Student: The target is an inositol monophosphatase family protein from Nocardioidaceae.

Target sequence: MPLTTDAVMELMQSVAAEVITPRFRSLSQSQIHEKKPGDLVTVADREAEALLTRALQDAYPEAVILGEEHYAESPSLMGKFRAAGHGFTVDPVDGTKNFVNGSKDHAVMIAEVLDGVTVRGWIWQPEHGQAWVAERGGGVR

Starting nanobody sequence: QVQLVESGGGLVQPGRSLRLSCAASGYTIRFFTLAWYRQAPGKQRELVASIGSGGSTNYADSVKGRFTISRDNGKNTVYLQMNSLKPEDTAVYYCNVRGSDYWGQGTQVTVSS

Folding the sequences together gives this model.
């Protein structure tokens, strides 16, 4: 296991501090895009996804990293994700509408999947200072 | 391929200084805690110092006030400045990305008159 559960949480918190938190209630209109009616993406989403994906890929060269925005641009990624047997899903700003509207109720979310089974999960809420992690066979903390 | 390479060790007299470097490649260190450990012959590896992604530092009691850990994310490198060296600081020094399997090969520090 190249990265412990705590190391992945540190990654999420560090990326959030660098590219998500500075944009909370500080976005310009050009930094907010509507992909479909009601489906928003911001510069914070794109940058956080890129940084999280790169760090996970460096640590797990054989894994497929399924980022929300990457999947939207390349739907065949889901097939690669299933075929790889080991992957991570990345949702860099879960609750983008809340984020855009200045609500603290948004989160960074990652899940590790091995052969179709989620084996580790992470949630970090930067504006609440709340972190949750779960491991297969362990409790939530 | 992730690599961590330590350098800067050597033989020095007590009271002198050394500066250790650990250069990382194939992996960005900027989002992670970096640590220096040491292992003397016949002893277990022990934490010497750590520096968080935000710059917070922690030191073993035996080195506080004498050693300083720092990082340069632009050079993907972590440092250990070791002042007022004592014979009991003699060990192989290793760098590590905390929470990972990534370790350097180690660099020998020998403090002897």
């Amino acid at each position: 296991m190249p990265l412990t559960t705590d190391a992945v949480m540190e990654l999420m918190q560090s990326v959030a501090a660098e590219v998500i938190t500075p944009r909370f209630r500080s976005l310009s209109q050009s930094q907010i895009h509507e992909k479909k009616p009601g489906d928003l993406v911001t510069v914070a989403d794109r940058e956080a996804e890129a940084l999280l994906t790169r760090a996970l890929q460096d640590a797990y060269p054989e894994a497929v990293i399924l980022g929300e925005e990457h999947y939207a641009e390349s739907p065949s990624l889901m097939g690669k994700f299933r075929a790889a047997g080991h992957g991570f899903t990345v949702d860099p700003v879960d609750g983008t509408k809340n984020f855009v509207n200045g609500s603290k109720d948004h989160a960074v979310m990652i899940a590790e999947v091995l052969d179709g089974v989620t084996v580790r999960g992470w949630i970090w809420q930067p504006e609440h200072g709340q972190a949750w992690v779960a491991e297969r066979g362990g409790g939530v903390r | 391929q992730v690599q961590l390479v330590e350098s800067g060790g050597g033989l020095v007299q007590p009271g002198r200084s050394l500066r250790l470097s650990c250069a990382a490649s194939g992996y960005t260190i900027r989002f992670f805690t970096l640590a220096w450990y040491r292992q003397a012959p016949g002893k277990q590896r022990e934490l010497v110092a750590s520096i968080g992604s935000g710059g917070s530092t922690n030191y073993a009691d035996s080195v506080k006030g004498r050693f300083t850990i720092s990082r340069d994310n632009g050079k993907n490198t972590v440092y250990l400045q070791m002042n007022s060296l004592k014979p009991e600081d003699t060990a192989v020094y290793y760098c590590n990305v905390r929470g990972s399997d990534y370790w350097g090969q180690g660099t020998q520090v020998t403090v002897s008159s």

All structures and binding outcomes here are computed predictions, not measurements.

Numbering sequentially along each chain, what do Phe31Tyr, Phe32Met and Ser100Thr do for the nanobody?

Tutor: They are expected to reduce affinity, so the starting sequence remains the working design. In CDR1, Tyr31 adds hydrogen bonds to the target's Ser14 and Glu18, but Met32 keeps only target Ala7, whereas phenylalanine also reaches Leu3 and Leu11. Position 100 in CDR3 stays peripheral. The lost hydrophobic packing may outweigh the new bonds.

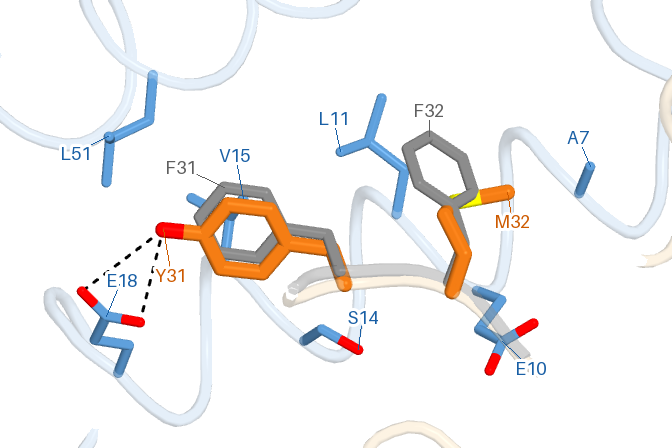
Phe31Tyr and Phe32Met, with old side chains gray and new ones orange, beside target residues in blue, including Ala7, Leu11, Ser14 and Glu18. Dashes in these pictures mark polar contacts in a single prediction; the description keeps to bonds found in a majority of the models.

Student: What about Phe31Tyr with Ser53Pro and Tyr102Phe?

Tutor: This set is expected to enhance affinity and becomes the working design. Tyr31 keeps the ring against target Leu11, Ser14, Val15 and Leu51, while hydrogen bonding to Glu18 and, through its backbone, Ser14. Pro53 in CDR2 trades hydrogen bonds with target Glu10 for packing against Glu10 and Ser14.

Phe102 settles against target Pro2 and Ala59, nonpolar neighbours that may suit a ring without a hydroxyl. Elsewhere, binder Asp101 gains a backbone bond with Pro2 and binder Tyr27 meets Ala59, although binder Phe32 leaves target Leu3. No single substitution can take the credit.

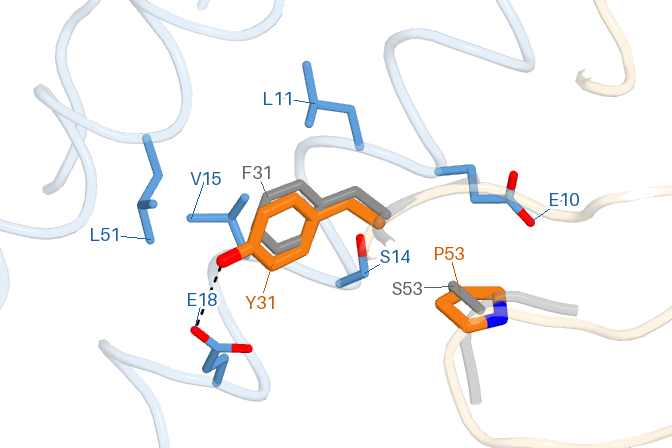
Phe31Tyr and Ser53Pro with target Glu10, Leu11, Ser14, Val15, Glu18 and Leu51.

Student: How do Tyr31Gly, Pro53Tyr and Asp101Tyr fare?

Tutor: They are expected to reduce affinity sharply, and no reliable binding arrangement emerges. Glycine removes the ring that covers the target's Leu11, Val15 and Leu51, a plausible cause. The new tyrosines may also crowd the places where Pro53 meets target Glu10 and Asp101 holds the target's first two residues.

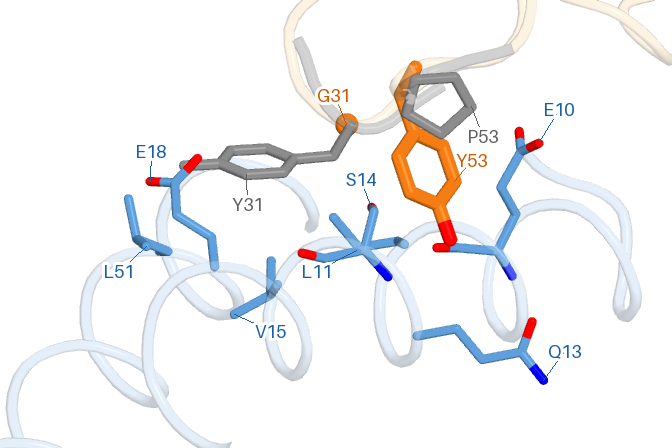
Tyr31Gly and Pro53Tyr laid onto the earlier design's pose, near target Glu10, Leu11, Ser14 and Glu18.

Student: And Ser56Asp by itself?

Tutor: It is expected to enhance affinity, and it joins the working design. Neither serine nor aspartate at this CDR2 position makes a lasting contact with the target, but binder Arg98 gains a salt bridge to target Glu10. The effect appears indirect, and the contacts do not show how it arises.

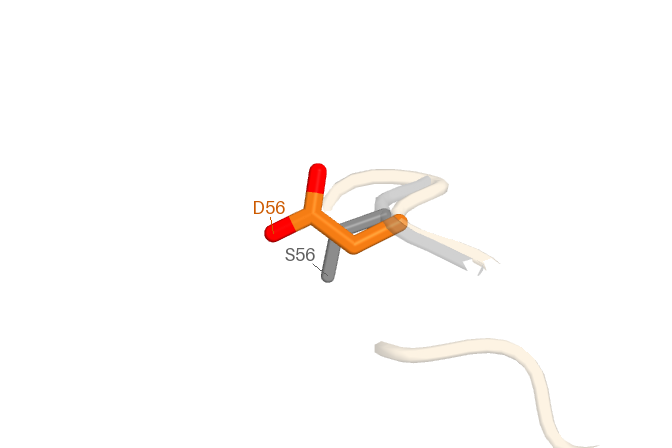
Ser56Asp, with no target residue close enough to be drawn.

Student: What follows from Tyr27Met, Pro53Glu and Asp101Leu?

Tutor: A large reduction in affinity is expected, with the nanobody's placement left uncertain. Glu53 would bring a negative charge beside target Glu10, which could repel it. The other substitutions replace a ring resting on target Ala59 and an aspartate that hydrogen bonds to the backbone of target Met1, something leucine's side chain cannot do.

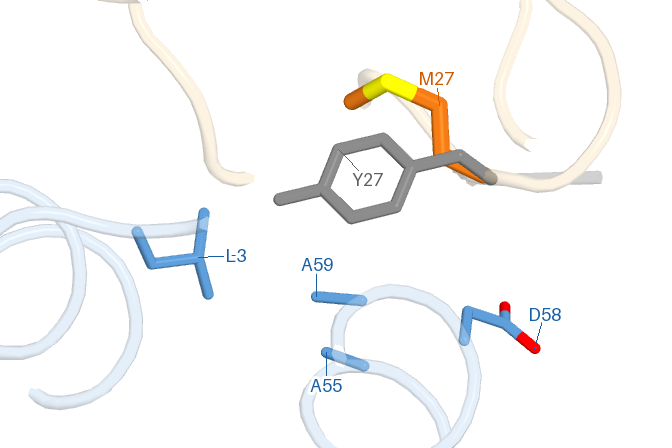
Tyr27Met superimposed on the earlier design's pose, with target Leu3, Ala55, Asp58 and Ala59.

Student: Suppose the trial is Gly26Arg, Thr33Phe and Pro53Asn.

Tutor: That is expected to reduce affinity greatly, and it yields no trustworthy complex. In the working design, Gly26 only grazes target Asp58, but Thr33 and Pro53 both engage target Glu10. Phenylalanine removes threonine's hydrogen-bonding hydroxyl and puts bulk beside that carboxylate, while asparagine gives up proline's rigid ring. Disruption around Glu10 is a reasonable guess.

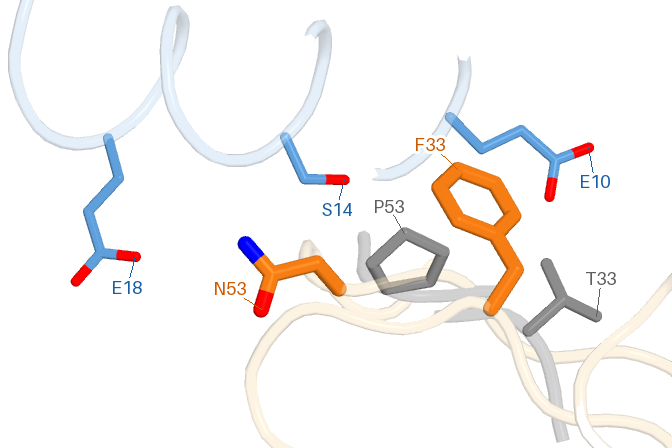
Pro53Asn and Thr33Phe beside target Glu10, Ser14 and Glu18.

Student: What happens with Tyr31Asn, Phe32Trp and Ser100Trp?

Tutor: Affinity is expected to fall steeply. The bound position is unresolved, so any explanation rests on the old contacts. Tyr31 and Phe32 both lie against target Leu11, where asparagine may be too small and polar, and tryptophan too large. Trp100 also adds bulk where serine just brushes target Pro2 and Leu3.

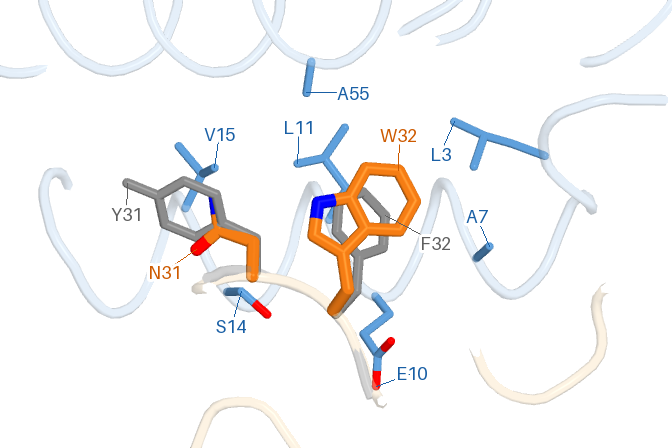
Tyr31Asn and Phe32Trp placed on the earlier design's pose, near target Leu3, Ala7, Leu11 and Val15.

Student: How about Tyr31Phe, Thr33Arg and Arg98Ile?

Tutor: Together they are expected to reduce affinity substantially. Phe31 preserves the packing but loses the hydrogen bonds to target Ser14 and Glu18. Arg33 hardly reaches target Glu10, despite its complementary charge, and threonine's bonds there disappear. Ile98 also gives up the salt bridge to Glu10. Losing these polar contacts together probably accounts for the drop.

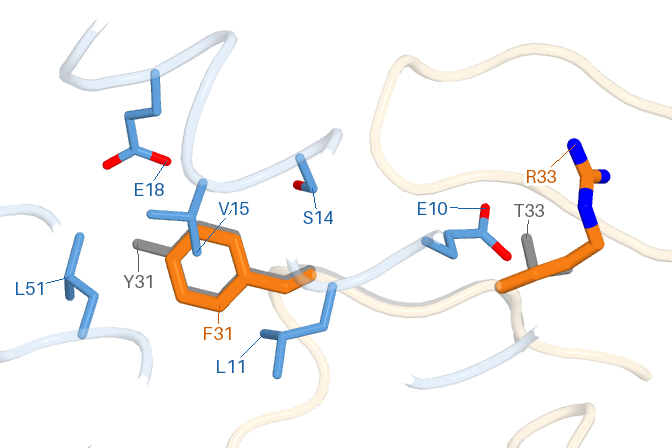
Tyr31Phe and Thr33Arg with target Glu10, Leu11, Ser14 and Glu18.

Student: Where do Tyr31Lys, Gly99Ala and Phe102Arg lead?

Tutor: To much lower expected affinity, without a dependable pose. Charged, flexible side chains replace rings on two largely nonpolar target patches, one around Leu11 and the other at Pro2 and Ala59, which is probably costly. Ala99 might also disturb glycine's backbone bonds to target Thr4, but this trial cannot show that.

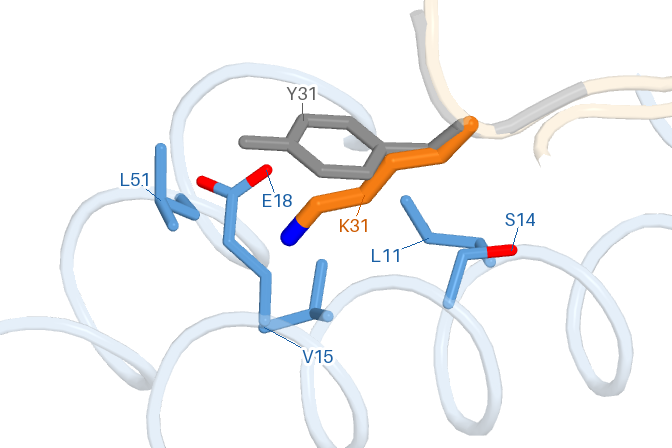
Tyr31Lys overlaid on the earlier design's pose, with target Leu11, Ser14, Val15, Glu18 and Leu51.

Student: What is the prediction for Tyr27Phe, Arg98Gln and Gly99Lys?

Tutor: They are expected to enhance affinity, and all three enter the working design. Lys99 keeps the backbone bonds to target Thr4 and adds packing against Thr4 and Asp6, plus a salt bridge to Asp6. That may compensate for Gln98 losing the bridge to target Glu10. Phe27 sits loosely near target Leu3, Ala55, Asp58 and Ala59, whereas tyrosine rests directly on Ala59. This trial alone does not separate their contributions.

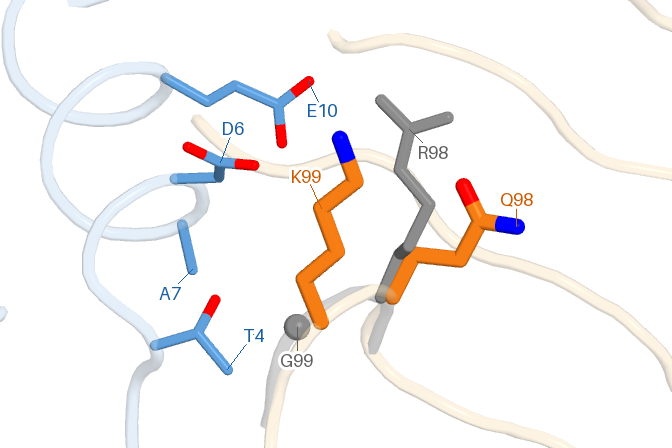
Gly99Lys and Arg98Gln beside target Thr4, Asp6, Ala7 and Glu10.

Student: From there, what do Gly26Thr, Phe27Tyr and Lys99Gly do?

Tutor: They are expected to reduce affinity markedly, and the complex cannot be placed with confidence. Gly99 cannot bridge to target Asp6, and with Gln98 retained, neither position offers the target a positive charge. That could matter, as could the restored hydroxyl at 27 or the branched Thr26 near target Asp58.

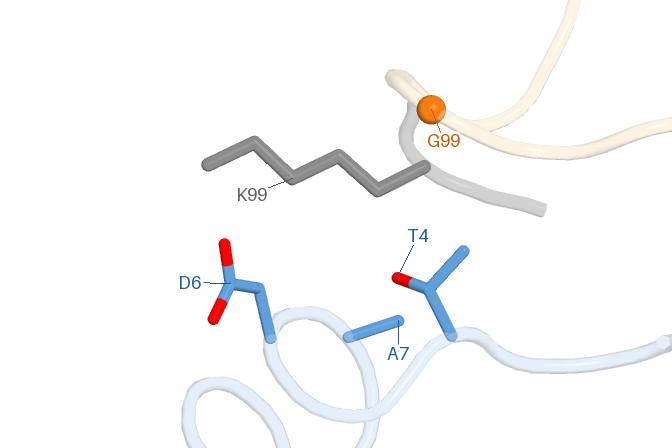
Lys99Gly set onto the earlier design's pose, with target Thr4, Asp6 and Ala7.

Student: And Pro53Ser, Lys99Met and Ser100Ala?

Tutor: Expected affinity drops a long way. Ser53 hydrogen bonds to target Glu10 and Ser14, and Ala100 meets target Met1, as do the binder's Phe27 and Phe102. However, Met99 lies against target Asp6 without a salt bridge and keeps only part of the bonding to Thr4. Binder Tyr31 loses its Ser14 bond and its contact with target Leu51, and binder Asp101 loses its Met1 bond. The gains apparently fail to cover these losses.

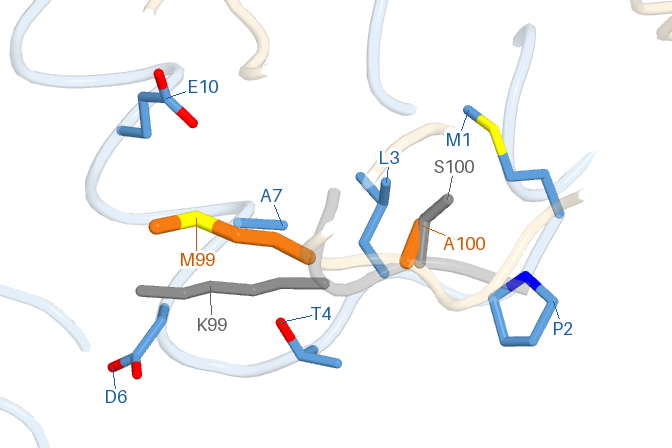
Lys99Met and Ser100Ala near target Met1, Thr4, Asp6 and Ala7.

Student: What comes of Tyr31Trp, Phe32Leu and Pro53Glu?

Tutor: This combination is expected to reduce affinity severely, leaving no credible binding geometry. Tryptophan lacks tyrosine's hydroxyl for target Glu18, and leucine may not span target Leu3 and Leu11 as phenylalanine does. Glu53 again puts an acid near target Glu10, although its effect is not isolated.

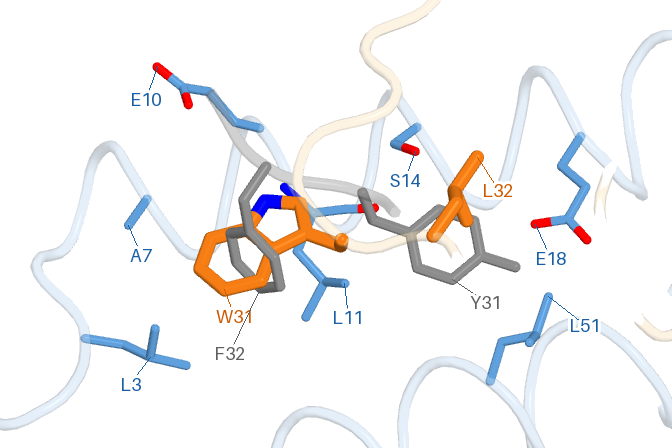
Tyr31Trp and Phe32Leu with target Leu3, Leu11, Ser14, Glu18 and Leu51.

Student: What does Phe27Tyr do alone?

Tutor: That one hydroxyl is expected to reduce affinity greatly, so Phe27 stays. Tyr27 rests on target Ala59, but binder Phe32 loses target Leu3. Perhaps the more polar ring shifts CDR1 on this nonpolar surface, though the contact change is modest for so large an effect. Earlier working designs carry tyrosine, so the strength of this preference may depend on the surrounding sequence.

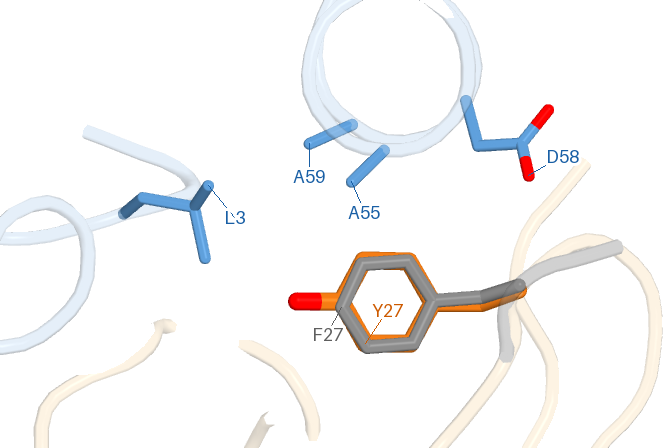
Phe27Tyr beside target Leu3, Ala55, Asp58 and Ala59.

Student: How does the trial of Thr28Lys, Arg30Lys and Pro53Asp turn out?

Tutor: It is expected to reduce affinity heavily, and no convincing pose results. Thr28 scarcely meets target Asp58, but Arg30 forms a salt bridge with target Glu18, and lysine keeps that charge with a different reach and shape. Asp53 is another acid beside target Glu10, so repulsion is again a candidate.

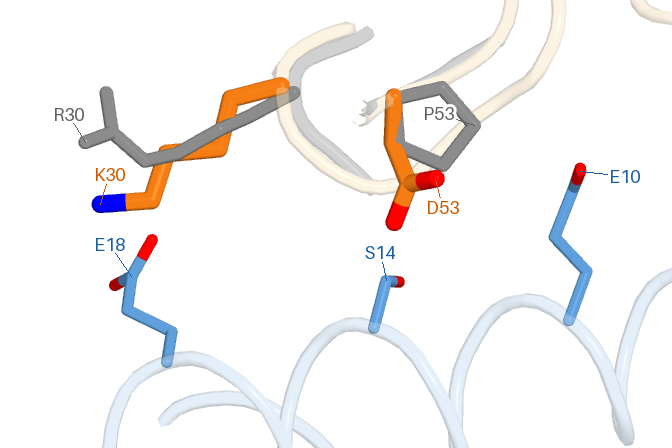
Pro53Asp and Arg30Lys mapped onto the earlier design's pose, with target Glu10, Ser14 and Glu18.

Student: What about Arg30Asp, Lys99Met and Asp101Glu?

Tutor: A major loss of affinity is expected, and the binding mode is uncertain. The binder gives up its positive partners for target Glu18 and Asp6, and Asp30 may repel Glu18. The longer Glu101 could also misplace the bond to target Met1. A poorer charge match with this acidic surface seems likely.

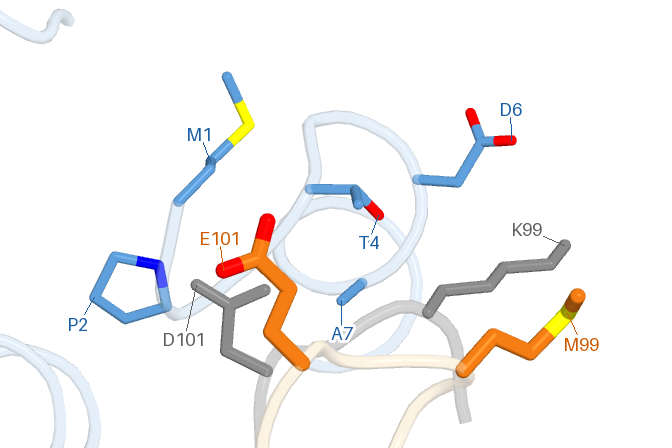
Lys99Met and Asp101Glu laid onto the earlier design's pose, near target Met1, Pro2, Thr4 and Asp6.

Student: And Gly26Val, Phe32Met and Phe102Met?

Tutor: They are expected to leave affinity about unchanged, so the working design stands. Val26 makes firmer contact with target Asp58. Met32 keeps target Leu11 and exchanges Leu3 for Ala7, while Met102 keeps target Ala59 and exchanges Pro2 for Leu3. Binder Phe27 closes onto target Ala55 and Ala59, and binder Asp101 loses its Met1 bond. This redistribution may explain why Met32 is tolerated here, although the first trial, which also includes it, fares worse.

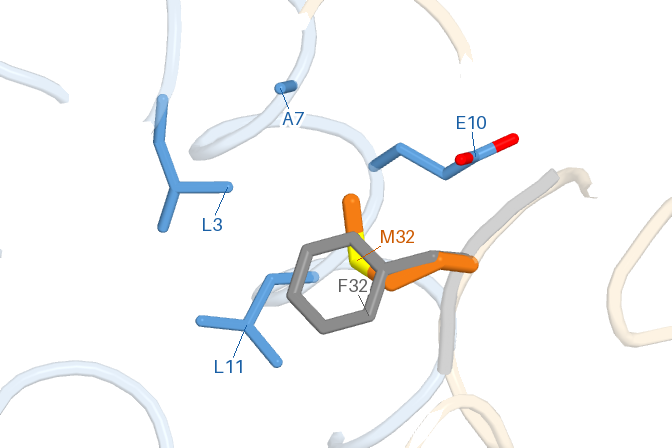
Phe32Met with target Leu3, Ala7, Glu10 and Leu11.

Student: Which design is best overall?

Tutor: The one carrying Tyr27Phe, Phe31Tyr, Ser53Pro, Ser56Asp, Arg98Gln, Gly99Lys and Tyr102Phe. Together these are expected to enhance affinity greatly over the start, and the interface is predicted with confidence.

Final sequence: QVQLVESGGGLVQPGRSLRLSCAASGFTIRYFTLAWYRQAPGKQRELVASIGPGGDTNYADSVKGRFTISRDNGKNTVYLQMNSLKPEDTAVYYCNVQKSDFWGQGTQVTVSS

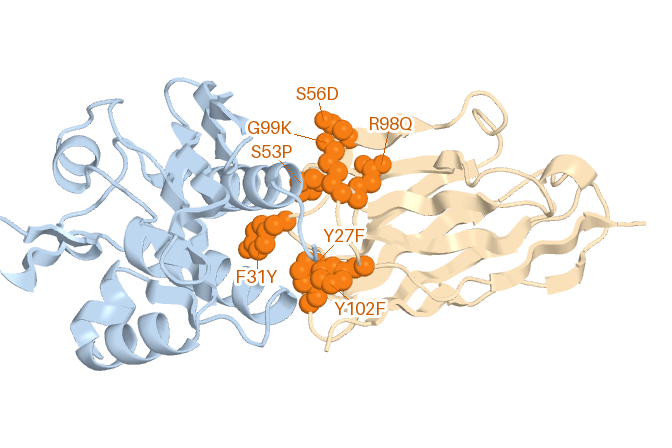
The whole final complex, with the target pale blue, the binder pale orange and side chains that differ from the start as orange spheres.

Student: So what does this target want from a binder?

Tutor: The predictions favor hydrophobic packing bordered by partners for the target's acids. In CDR1, that means Tyr31 covering target Leu11, Val15 and Leu51 while bonding to Ser14 and Glu18, with Phe32 on Leu3 and Leu11. Arg30 supplies a positive charge for target Glu18, and Thr33 a small hydrogen-bonding side chain for Glu10, where the compact Pro53 of CDR2 also sits.

In CDR3, they favor Lys99 pairing with target Asp6 and bonding to Thr4, Asp101 holding target Met1 and Pro2, and a nonpolar residue at 102 against target Ala59. Methionines at 32 and 102 are tolerated together alongside Val26. Only Phe27 and Asp56 have support from single substitutions, and both matter despite little or no direct contact.

The predictions argue against restoring tyrosine at 27. Less certainly, because those substitutions come in groups, they also disfavor replacing Tyr31, putting bulk at 33, placing an acid at 53, or removing the positive charges at 30 and 99.